Researcher: The target is glutaredoxin from the Cyanobacteriota/Melainabacteria group: MIELFMLDYCGYCQKVMEYLNIHKIPYKKIDISDKANEEALIRIGGKRQVPFIVDKEHGIEMYESKVIIEYLKTLK

The starting antibody Fv, numbered sequentially along each chain, is: VH: DVQLQQSGAELVRPGASVKLSCKASGYDITDVLIHWVKQTPVHGLEWIGAIHPGYDFNAYSQKFKGKATKTADKSSSTAYMELRSLTSEDSAVYYCTIEDESTEEANYWGQGTLVTVSS VL: DIVMTQSPKSMSMSVGERVTLSCKASENILNFLSWYQQKPEQSPKLLIYGASNRATGVPDRFTGSGSATDFTLTLSSVQAEDLADYYCGQSYSLSLTFGAGTKLELK

Co-folded model of the target and the binder:
Amino acid sequence: MIELFMLDYCGYCQKVMEYLNIHKIPYKKIDISDKANEEALIRIGGKRQVPFIVDKEHGIEMYESKVIIEYLKTLK
Amino acid sequence: DVQLQQSGAELVRPGASVKLSCKASGYDITDVLIHWVKQTPVHGLEWIGAIHPGYDFNAYSQKFKGKATKTADKSSSTAYMELRSLTSEDSAVYYCTIEDESTEEANYWGQGTLVTVSS
Amino acid sequence: DIVMTQSPKSMSMSVGERVTLSCKASENILNFLSWYQQKPEQSPKLLIYGASNRATGVPDRFTGSGSATDFTLTLSSVQAEDLADYYCGQSYSLSLTFGAGTKLELK
């Protein structure tokens, strides 16, 4: 299960979510407008930046919408 | 603002290799996406590939696989691109460009390196 | 790859005229479109990002508009220093692609 740290108004997050939805890749949204989620993002990834994904099954944590999408392509 | 300093012009023979450099002085390249772009009058601006040093991520345009090899040295904030088996079609200006972290747009461009391949 | 088509190829203008440049993408790129200015023997300079946002230091006579597949760069009043090649480029995908450019010349 992909965990996606995001904000609704973030265009880069929308790009990643569009890819996940079109290709039917299951994911959980973690909205960082919630302070606890923001703190978790910073703890796991090291900075307050979205989009950020965690894929525990494959041991992947990454920022950057374009790099994330290239990673997601490898899961299909 | 990020300043990218590319290595100097190269005059090389067919069949040789050249290694170009792109230094981001005073800027940590670990968490940024670095692109290389070729420019010729005939083909315009062509994407060669991108590297993200922090993720050990390295992607190439299909056209440039086998031609180009990109590396980065995080400690010196320098990206490199080697072009091998040079032909006259490799004569071009080569740019490095770094995306602005906030916009994910290629905002910082090096001055370009002219590579001339002559028989 | 996402194909970027620019028009016109070149344009001759007088100082003070309004100029409109067109850029079309072969598929929906949302607003991930940038405009670049390139003067002779110089690197590309970012003018517009996100279809409509001016980069730092870019005069307000430069206006970007459009979304999805159809994009426009407008100069409200061309100045002599605006003589250059203008490129659009998409940053929707990792593999950046650019239009063939529009050369802006003075009459």
């Amino acid at each position: 299960m992909i965990e996606l740290f995001m904000l609704d108004y973030c265009g880069y997050c929308q790009k990643v979510m569009e890819y996940l939805n079109i290709h039917k890749i299951p994911y959980k949204k973690i909205d960082i407008s919630d302070k606890a989620n923001e703190e978790a993002l910073i703890r796991i990834g090291g900075k307050r930046q979205v989009p950020f994904i965690v894929d525990k099954e494959h041991g992947i944590e990454m920022y950057e919408s374009k790099v994330i999408i290239e990673y997601l392509k490898t899961l299909k | 603002d990020v300043q990218l300093q590319q290595s100097g012009a190269e005059l090389v023979r067919p069949g040789a290799s050249v290694k170009l450099s792109c230094k981001a002085s005073g800027y940590d390249i670990t968490d940024v996406l670095i692109h290389w772009v070729k420019q010729t009058p005939v083909h315009g601006l062509e994407w060669i590939g991108a590297i993200h040093p922090g993720y050990d991520f390295n992607a190439y345009s299909q056209k440039f696989k086998g031609k180009a090899t990109k590396t980065a040295d995080k400690s010196s904030s320098t990206a490199y691109m080697e072009l091998r088996s040079l032909t006259s079609e490799d004569s071009a200006v080569y740019y490095c460009t770094i995306e602005d972290e906030s916009t994910e747009e290629a905002n910082y461009w090096g001055q370009g390196t002219l590579v001339t391949v002559s028989s | 790859d996402i194909v970027m088509t620019q028009s016109p190829k070149s344009m001759s203008m007088s100082v003070g005229e309004r100029v409109t440049l067109s850029c079309k993408a072969s598929e929906n790129i949302l607003n991930f479109l940038s405009w670049y200015q390139q003067k002779p023997e110089q690197s590309p300079k970012l003018l517009i990002y996100g279809a409509s946002n001016r980069a730092t230091g870019v005069p307000d006579r430069f206006t970007g508009s459009g979304s999805a597949t159809d994009f426009t760069l407008t100069l409200s009043s061309v100045q002599a220093e605006d003589l250059a090649d203008y490129y659009c480029g998409q940053s929707y995908s990792l593999s950046l692609t650019f239009g063939a450019g529009t050369k802006l010349e003075l009459k």

Modeller: All structures and effects on binding here are computed predictions, not measurements.

Researcher: What does light-chain p.Leu94Pro, in CDR-L3, do?

Modeller: Predicted affinity falls sharply. The leucine rests against Lys66 and Glu70 on a target helix, whereas the proline variant cannot be placed reliably on the target. Proline may both remove that packing and distort the loop. The starting design remains the parent, on which the next variant is built.

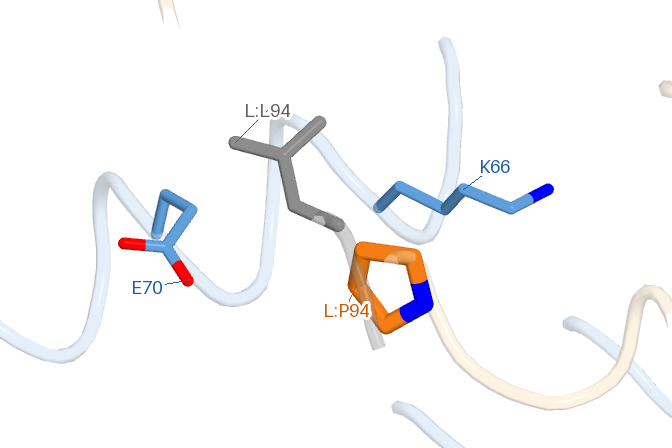
Light-chain p.Leu94Pro beside target Lys66 and Glu70, with the old side chain gray, the new one orange and target residues blue. Dashes in these pictures mark polar contacts in a single prediction; the discussion ignores those that don't recur across predictions.

Researcher: And heavy-chain p.Glu99Asp, in CDR-H3?

Modeller: Predicted affinity holds steady, so the parent stays. Both acids form a salt bridge with target Lys66 and lie near the like charge of target Glu64. The shorter side chain apparently reaches well enough.

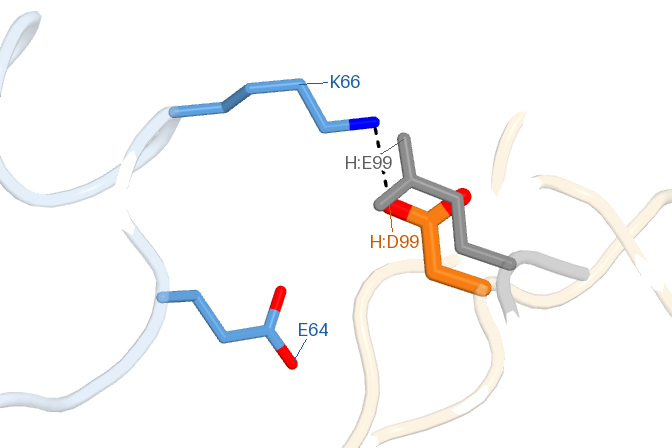
Heavy-chain p.Glu99Asp with target Glu64 and Lys66.

Researcher: What about a charge reversal in that loop, heavy-chain p.Glu101Arg?

Modeller: It is about level with the parent by the score and is not kept. Glutamate only grazes target Gln49, while arginine packs against it but brings positive charge near target Lys47. Heavy-chain Leu33 also gains contact with target Lys66. The added packing and the repulsion may cancel.

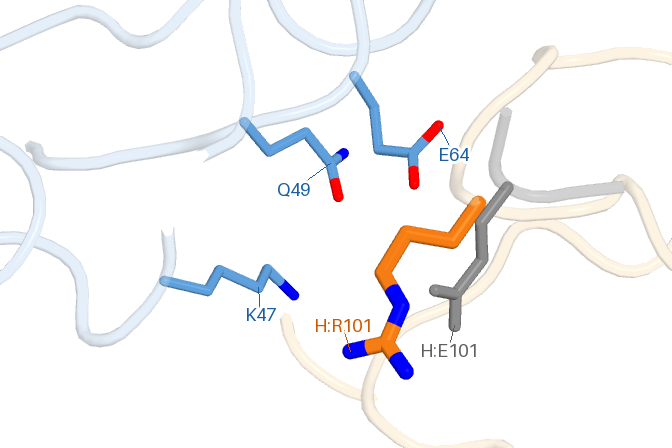
Heavy-chain p.Glu101Arg with target Lys47, Gln49 and Glu64.

Researcher: How does light-chain p.Ser93Asp, in CDR-L3, fare?

Modeller: This variant is predicted to bind more tightly and becomes the parent. Serine and aspartate both merely brush target Lys66, so direct contacts do not explain the gain. Longer-range attraction between the new acid and that lysine is one possibility.

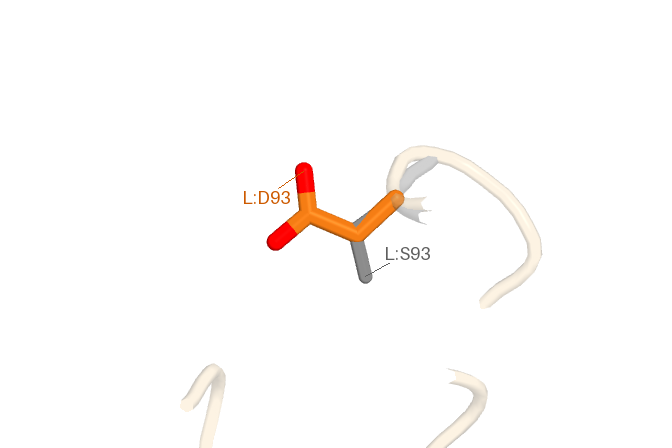
Light-chain p.Ser93Asp, with no target residue close enough to draw.

Researcher: What happens with heavy-chain p.Glu99Asn?

Modeller: Predicted affinity falls, and glutamate stays. Neutral asparagine loses the salt bridge to target Lys66 and hardly reaches target Glu64. Target Tyr12 also trades a hydrogen bond with the heavy-chain Thr103 backbone for one with light-chain Ser91. Since the similarly sized aspartate is tolerated, the missing charge is the likely cause.

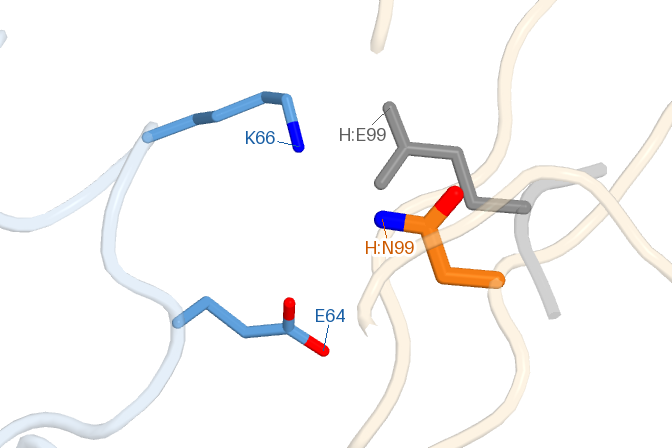
Heavy-chain p.Glu99Asn with target Glu64 and Lys66.

Researcher: And heavy-chain p.Ser102Gly, also in CDR-H3?

Modeller: It is predicted to bind about as tightly as the parent, which is retained. Serine just skims target Tyr12 and glycine makes no consistent contact, so removing this side chain seems to cost little.

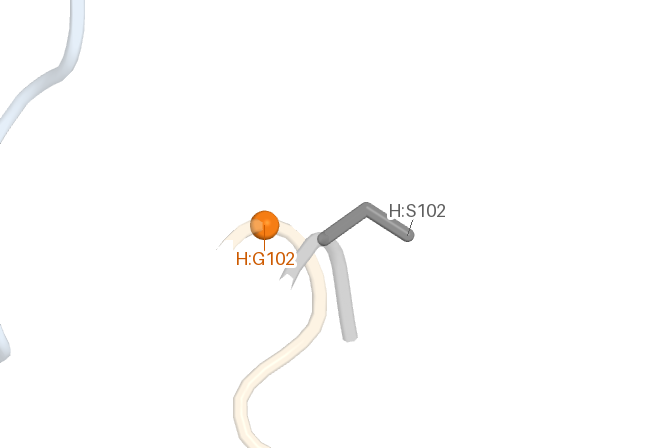
Heavy-chain p.Ser102Gly, with no target residue near enough to show.

Researcher: What about heavy-chain p.Leu33Phe in CDR-H1, together with heavy-chain p.Glu99Gln and light-chain p.Tyr92Val in CDR-L3?

Modeller: The combination is inferior by the score and is dropped. Phenylalanine adds target Lys66 to the leucine's contact with target Val67, but glutamine forfeits the salt bridge. Valine still lies against target Lys15, without the tyrosine residue's hydrogen bonds to target Lys15 and Glu18. The antibody also shifts, with heavy-chain Thr103 and Glu104 losing contacts to target Tyr12 as heavy-chain Glu101 gains one. Lost polar bonds plausibly outweigh new packing, though no substitution is isolated.

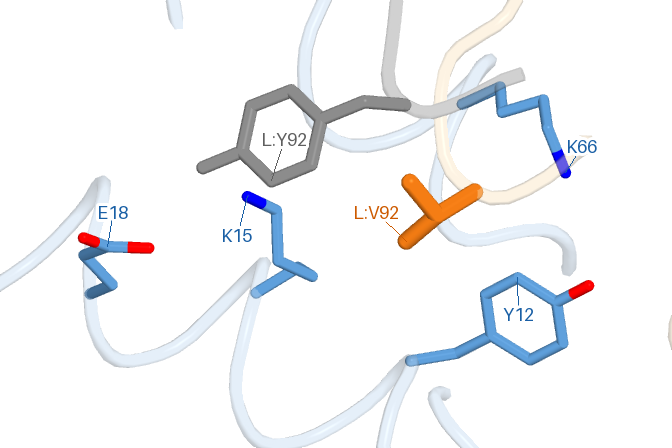
Light-chain p.Tyr92Val with target Tyr12, Lys15, Glu18 and Lys66.

Researcher: How do heavy-chain p.Asp31Arg in CDR-H1, heavy-chain p.Tyr55Phe in CDR-H2 and light-chain p.Ser91Phe in CDR-L3 do together?

Modeller: The variant is predicted to bind more weakly, so the parent stands. Arginine puts positive charge near target Lys47, which the aspartate only grazes. Heavy-chain Phe55 packs against target Met62 and Tyr63 but, lacking a hydroxyl, loses the hydrogen bond to the latter's backbone. Light-chain position 91 remains marginal to target Lys15 and Lys66. Either the repulsion or the lost bond could contribute.

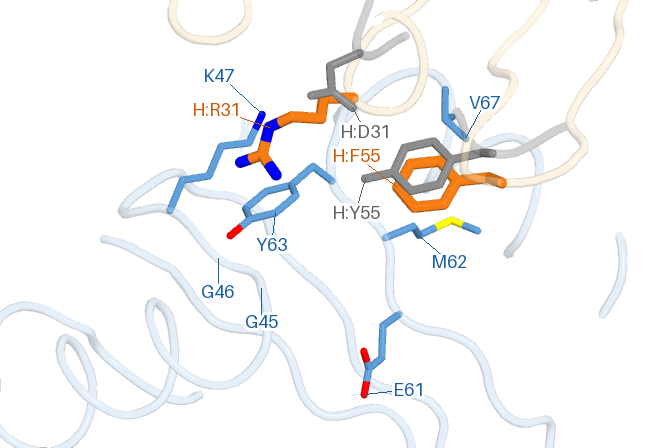
Heavy-chain p.Tyr55Phe and p.Asp31Arg with target residues including Lys47, Met62, Tyr63 and Val67.

Researcher: What does heavy-chain p.Gly54Lys, in CDR-H2, do?

Modeller: Predicted affinity rises, and the lysine is carried forward. Neither residue touches the target consistently, so the contacts leave this unexplained. Replacing a flexible glycine might influence the loop that holds heavy-chain Tyr55.

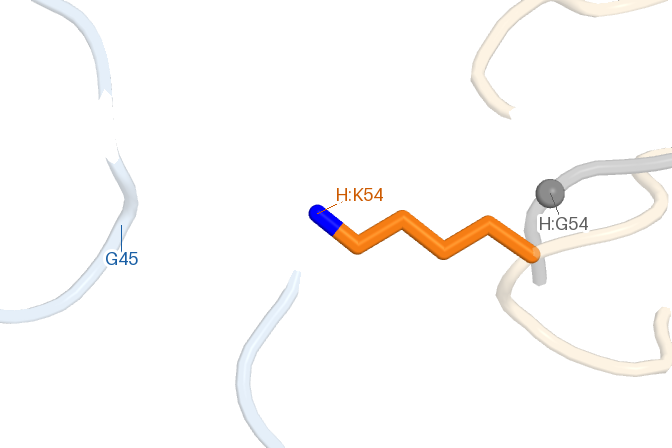
Heavy-chain p.Gly54Lys with target Gly45.

Researcher: And heavy-chain p.Phe57Leu, in the same loop?

Modeller: It is superior by the score and becomes the parent. Leucine covers the same helical target residues as phenylalanine, Val67 and Glu70. Meanwhile heavy-chain Glu101 gains packing against target Glu64, and heavy-chain Leu33 leaves target Val67. The ring appears unnecessary, and a smaller hydrophobic group may let neighbouring loops settle differently.

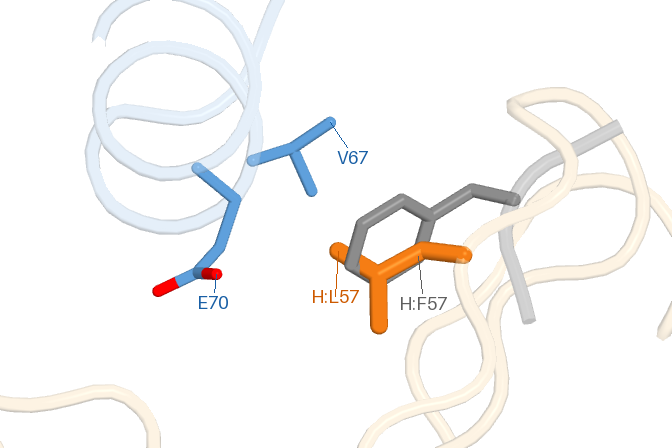
Heavy-chain p.Phe57Leu with target Val67 and Glu70.

Researcher: What comes of combining heavy-chain p.Pro53Leu in CDR-H2 with p.Ser102Gly and p.Thr103Asn in CDR-H3?

Modeller: Predicted affinity rises greatly, and all three enter the parent. Position 53 has no stable target contact before or after. Glycine only skims target Gln49 and Glu64, and asparagine loses the threonine's backbone hydrogen bond to target Tyr12.

Around them, heavy-chain Glu101 gives up a salt bridge with target Lys47 and settles against target Tyr12, while heavy-chain Leu33 meets target Lys66. Target Glu64 loses a hydrogen bond with heavy-chain His52 and now has heavy-chain Asp100 nearby instead of Asp31. This suggests a rearranged CDR-H3, but no single substitution can take the credit, and the glycine alone is neutral in an earlier parent.

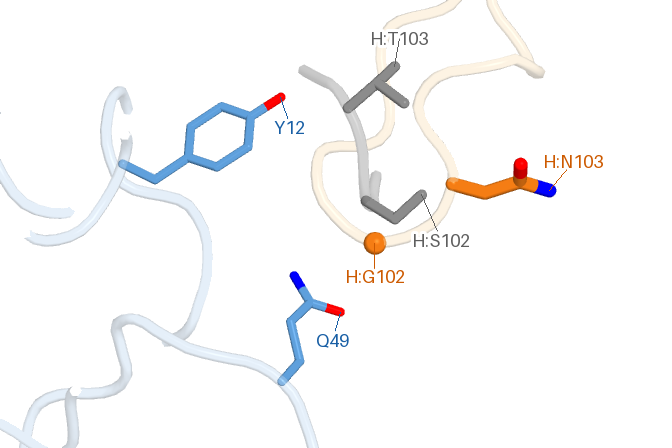
Heavy-chain p.Ser102Gly and p.Thr103Asn with target Tyr12 and Gln49.

Researcher: What about heavy-chain p.Asp31Asn, p.Tyr55Met and p.Glu99Trp together?

Modeller: That variant is far inferior by the score and is discarded. Asparagine loses a faint contact with target Lys47. Methionine lies against target Ile60, Met62 and Val67 but lacks tyrosine's bond to the target Tyr63 backbone, and tryptophan cannot form the salt bridge with target Lys66. The light chain also loses contacts with target Lys15, Glu18 and Lys66. Removing two polar anchors at once may unsettle the wider interface.

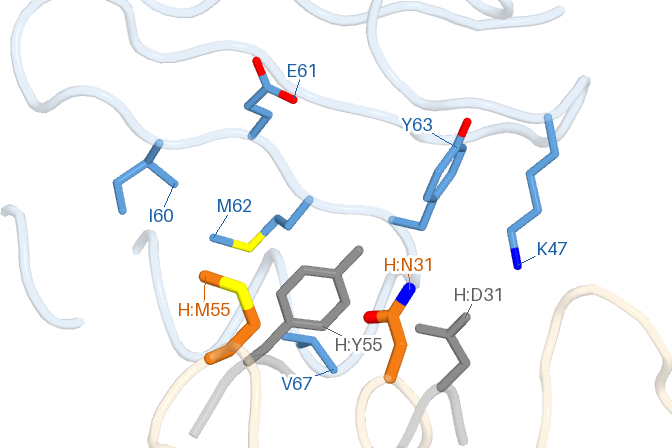
Heavy-chain p.Tyr55Met and p.Asp31Asn with target residues including Lys47, Ile60, Met62, Tyr63 and Val67.

Researcher: And heavy-chain p.Asp31Val and p.Glu101Arg with light-chain p.Leu94Asp?

Modeller: It is predicted to bind much more weakly, leaving the parent in place. No reliable binding arrangement emerges, so only the old contacts offer clues. Heavy-chain Asp31 is peripheral, but heavy-chain Glu101 now nestles against target Tyr12, Glu64 and Ser65, hydrogen bonding to that serine and to the backbone of target Ser65 and Lys66. Arginine, tolerated when this position is barely engaged, probably cannot fill that role. The new light-chain aspartate would also replace leucine's packing with an acid near target Glu70. These effects cannot be separated.

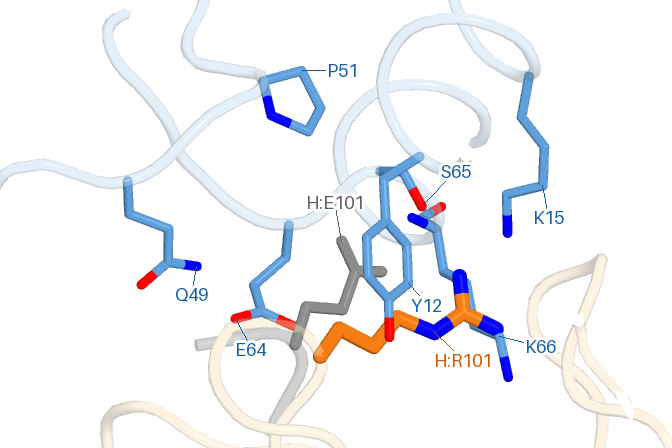
Heavy-chain p.Glu101Arg, laid onto the parent's pose, with target residues including Tyr12, Glu64, Ser65 and Lys66.

Researcher: What does heavy-chain p.Tyr55Val do on its own?

Modeller: Predicted affinity falls, so tyrosine stays. Valine preserves contact with target Met62 and Val67 but loses both the packing against target Tyr63 and the hydrogen bond to its backbone. The phenylalanine and methionine variants lack that bond too, which suggests that this site rewards tyrosine's reach and hydroxyl beyond simple hydrophobicity.

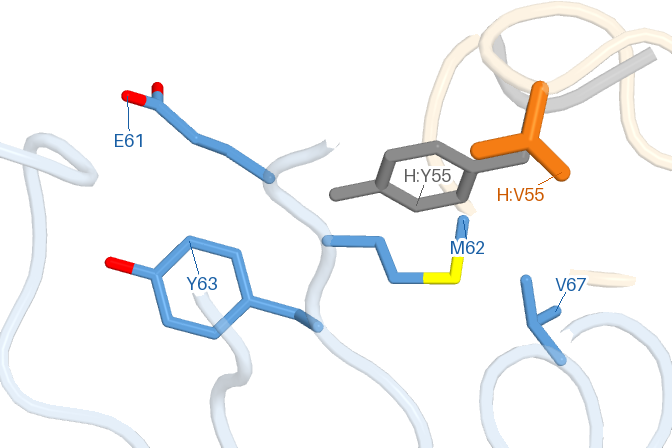
Heavy-chain p.Tyr55Val with target Glu61, Met62, Tyr63 and Val67.

Researcher: How does light-chain p.Leu30Ile, in CDR-L1, compare?

Modeller: The score hardly separates it from the parent, and it is not adopted. Leucine lightly touches target Gly11, Gln14 and Lys15, and isoleucine brushes the first two. Moving a branch in the side chain seems to matter little at this edge of the interface.

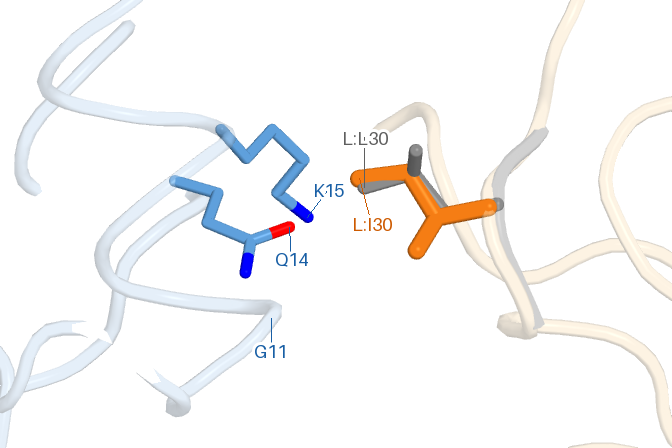
Light-chain p.Leu30Ile with target Gly11, Gln14 and Lys15.

Researcher: What happens with heavy-chain p.Glu99Tyr?

Modeller: The variant is predicted to bind more weakly and is set aside. Tyrosine hydrogen bonds to target Tyr12 but surrenders the packing and salt bridge with target Lys66. That lysine gains a salt bridge with heavy-chain Glu101 and loses its bond to the light-chain Asp93 backbone. A bridge from elsewhere apparently does not make up for the acid at position 99.

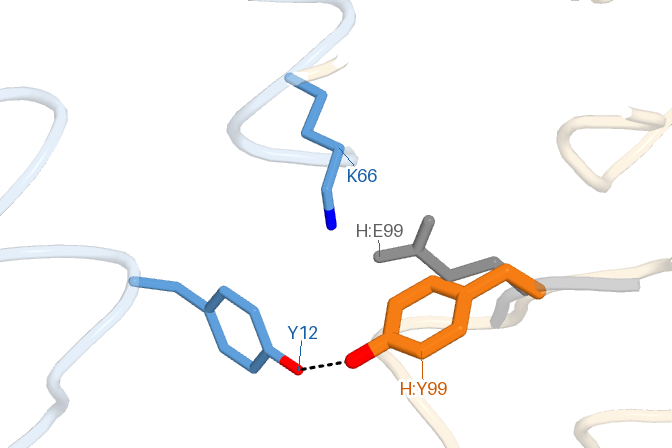
Heavy-chain p.Glu99Tyr with target Tyr12 and Lys66.

Researcher: What about heavy-chain p.Asp100Asn in CDR-H3, with light-chain p.Phe32Arg in CDR-L1 and light-chain p.Leu94Asn?

Modeller: Predicted affinity falls steeply, and none is kept. The heavy-chain substitution removes a like charge near target Glu64, and light-chain Asn94 keeps leucine's contacts while adding a hydrogen bond to target Glu70. Arginine packs and hydrogen bonds with target Tyr12 but loses phenylalanine's coverage of target Gly11 and Lys15. Losing that aromatic surface against the helix is a plausible cause, though it is not tested alone.

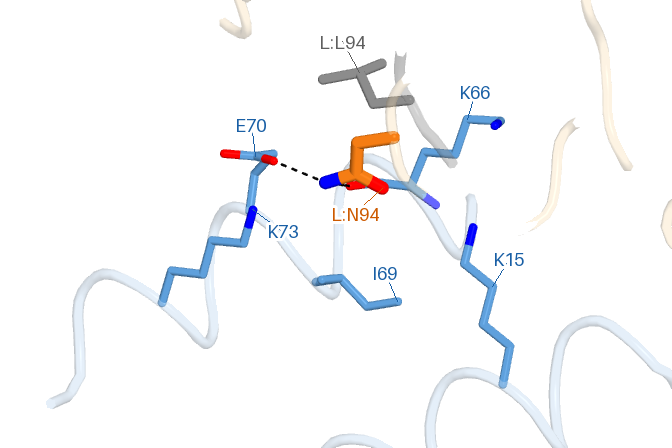
Light-chain p.Leu94Asn with target Lys15, Lys66, Ile69, Glu70 and Lys73.

Researcher: And heavy-chain p.Leu33Ser?

Modeller: Predicted affinity is essentially unchanged, and the parent keeps leucine. Leucine leans on target Lys66, whereas serine makes no lasting contact, so that packing appears dispensable.

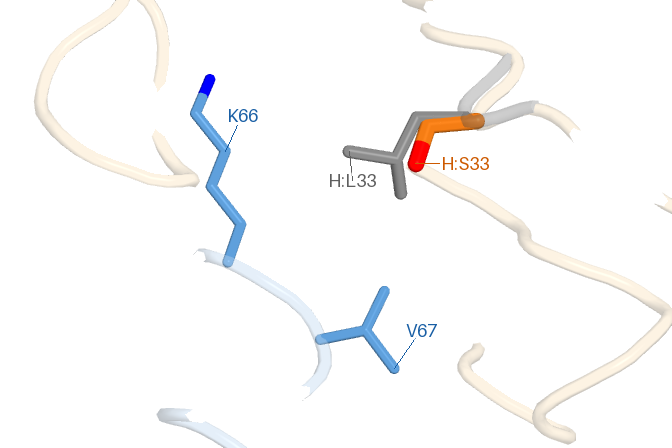
Heavy-chain p.Leu33Ser with target Lys66 and Val67.

Researcher: Which design is best overall?

Modeller: The one carrying light-chain p.Ser93Asp and heavy-chain p.Pro53Leu, p.Gly54Lys, p.Phe57Leu, p.Ser102Gly and p.Thr103Asn. It is predicted to bind far more tightly than the starting antibody, with a confidently modelled interface.

Its sequence is: VH: DVQLQQSGAELVRPGASVKLSCKASGYDITDVLIHWVKQTPVHGLEWIGAIHLKYDLNAYSQKFKGKATKTADKSSSTAYMELRSLTSEDSAVYYCTIEDEGNEEANYWGQGTLVTVSS VL: DIVMTQSPKSMSMSVGERVTLSCKASENILNFLSWYQQKPEQSPKLLIYGASNRATGVPDRFTGSGSATDFTLTLSSVQAEDLADYYCGQSYDLSLTFGAGTKLELK

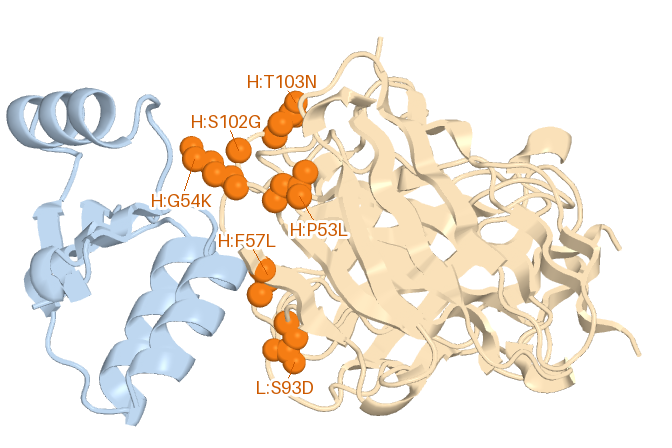
The whole final complex, with the target pale blue, the antibody pale orange and side chains that differ from the start as orange spheres.

Researcher: What does this target want from a binder?

Modeller: The predictions favor an acid at heavy-chain position 99 to pair with target Lys66, and tyrosine at heavy-chain position 55 to cover target Met62 and Val67 while bonding to the target Tyr63 backbone. In the final arrangement, glutamate at heavy-chain position 101 appears suited to the helix beginning at target Ser65, and heavy-chain Glu104 hydrogen bonds to target Tyr12. Leucine is preferred to phenylalanine at heavy-chain position 57, beside target Glu70.

They also support aromatic light-chain Phe32 and Tyr92 against the helix bearing target Tyr12, Lys15 and Glu18, and light-chain Leu94 against target Lys66 and Glu70, although that evidence comes mostly from combined substitutions. Residues with little direct contact matter too, since light-chain Asp93 and heavy-chain Lys54 each raise predicted affinity.

The predictions argue against neutralizing heavy-chain position 99, trading heavy-chain Tyr55 for a purely hydrophobic residue, or putting proline at light-chain position 94. They also caution against assuming that a substitution tolerated in one parent stays harmless once its contacts change.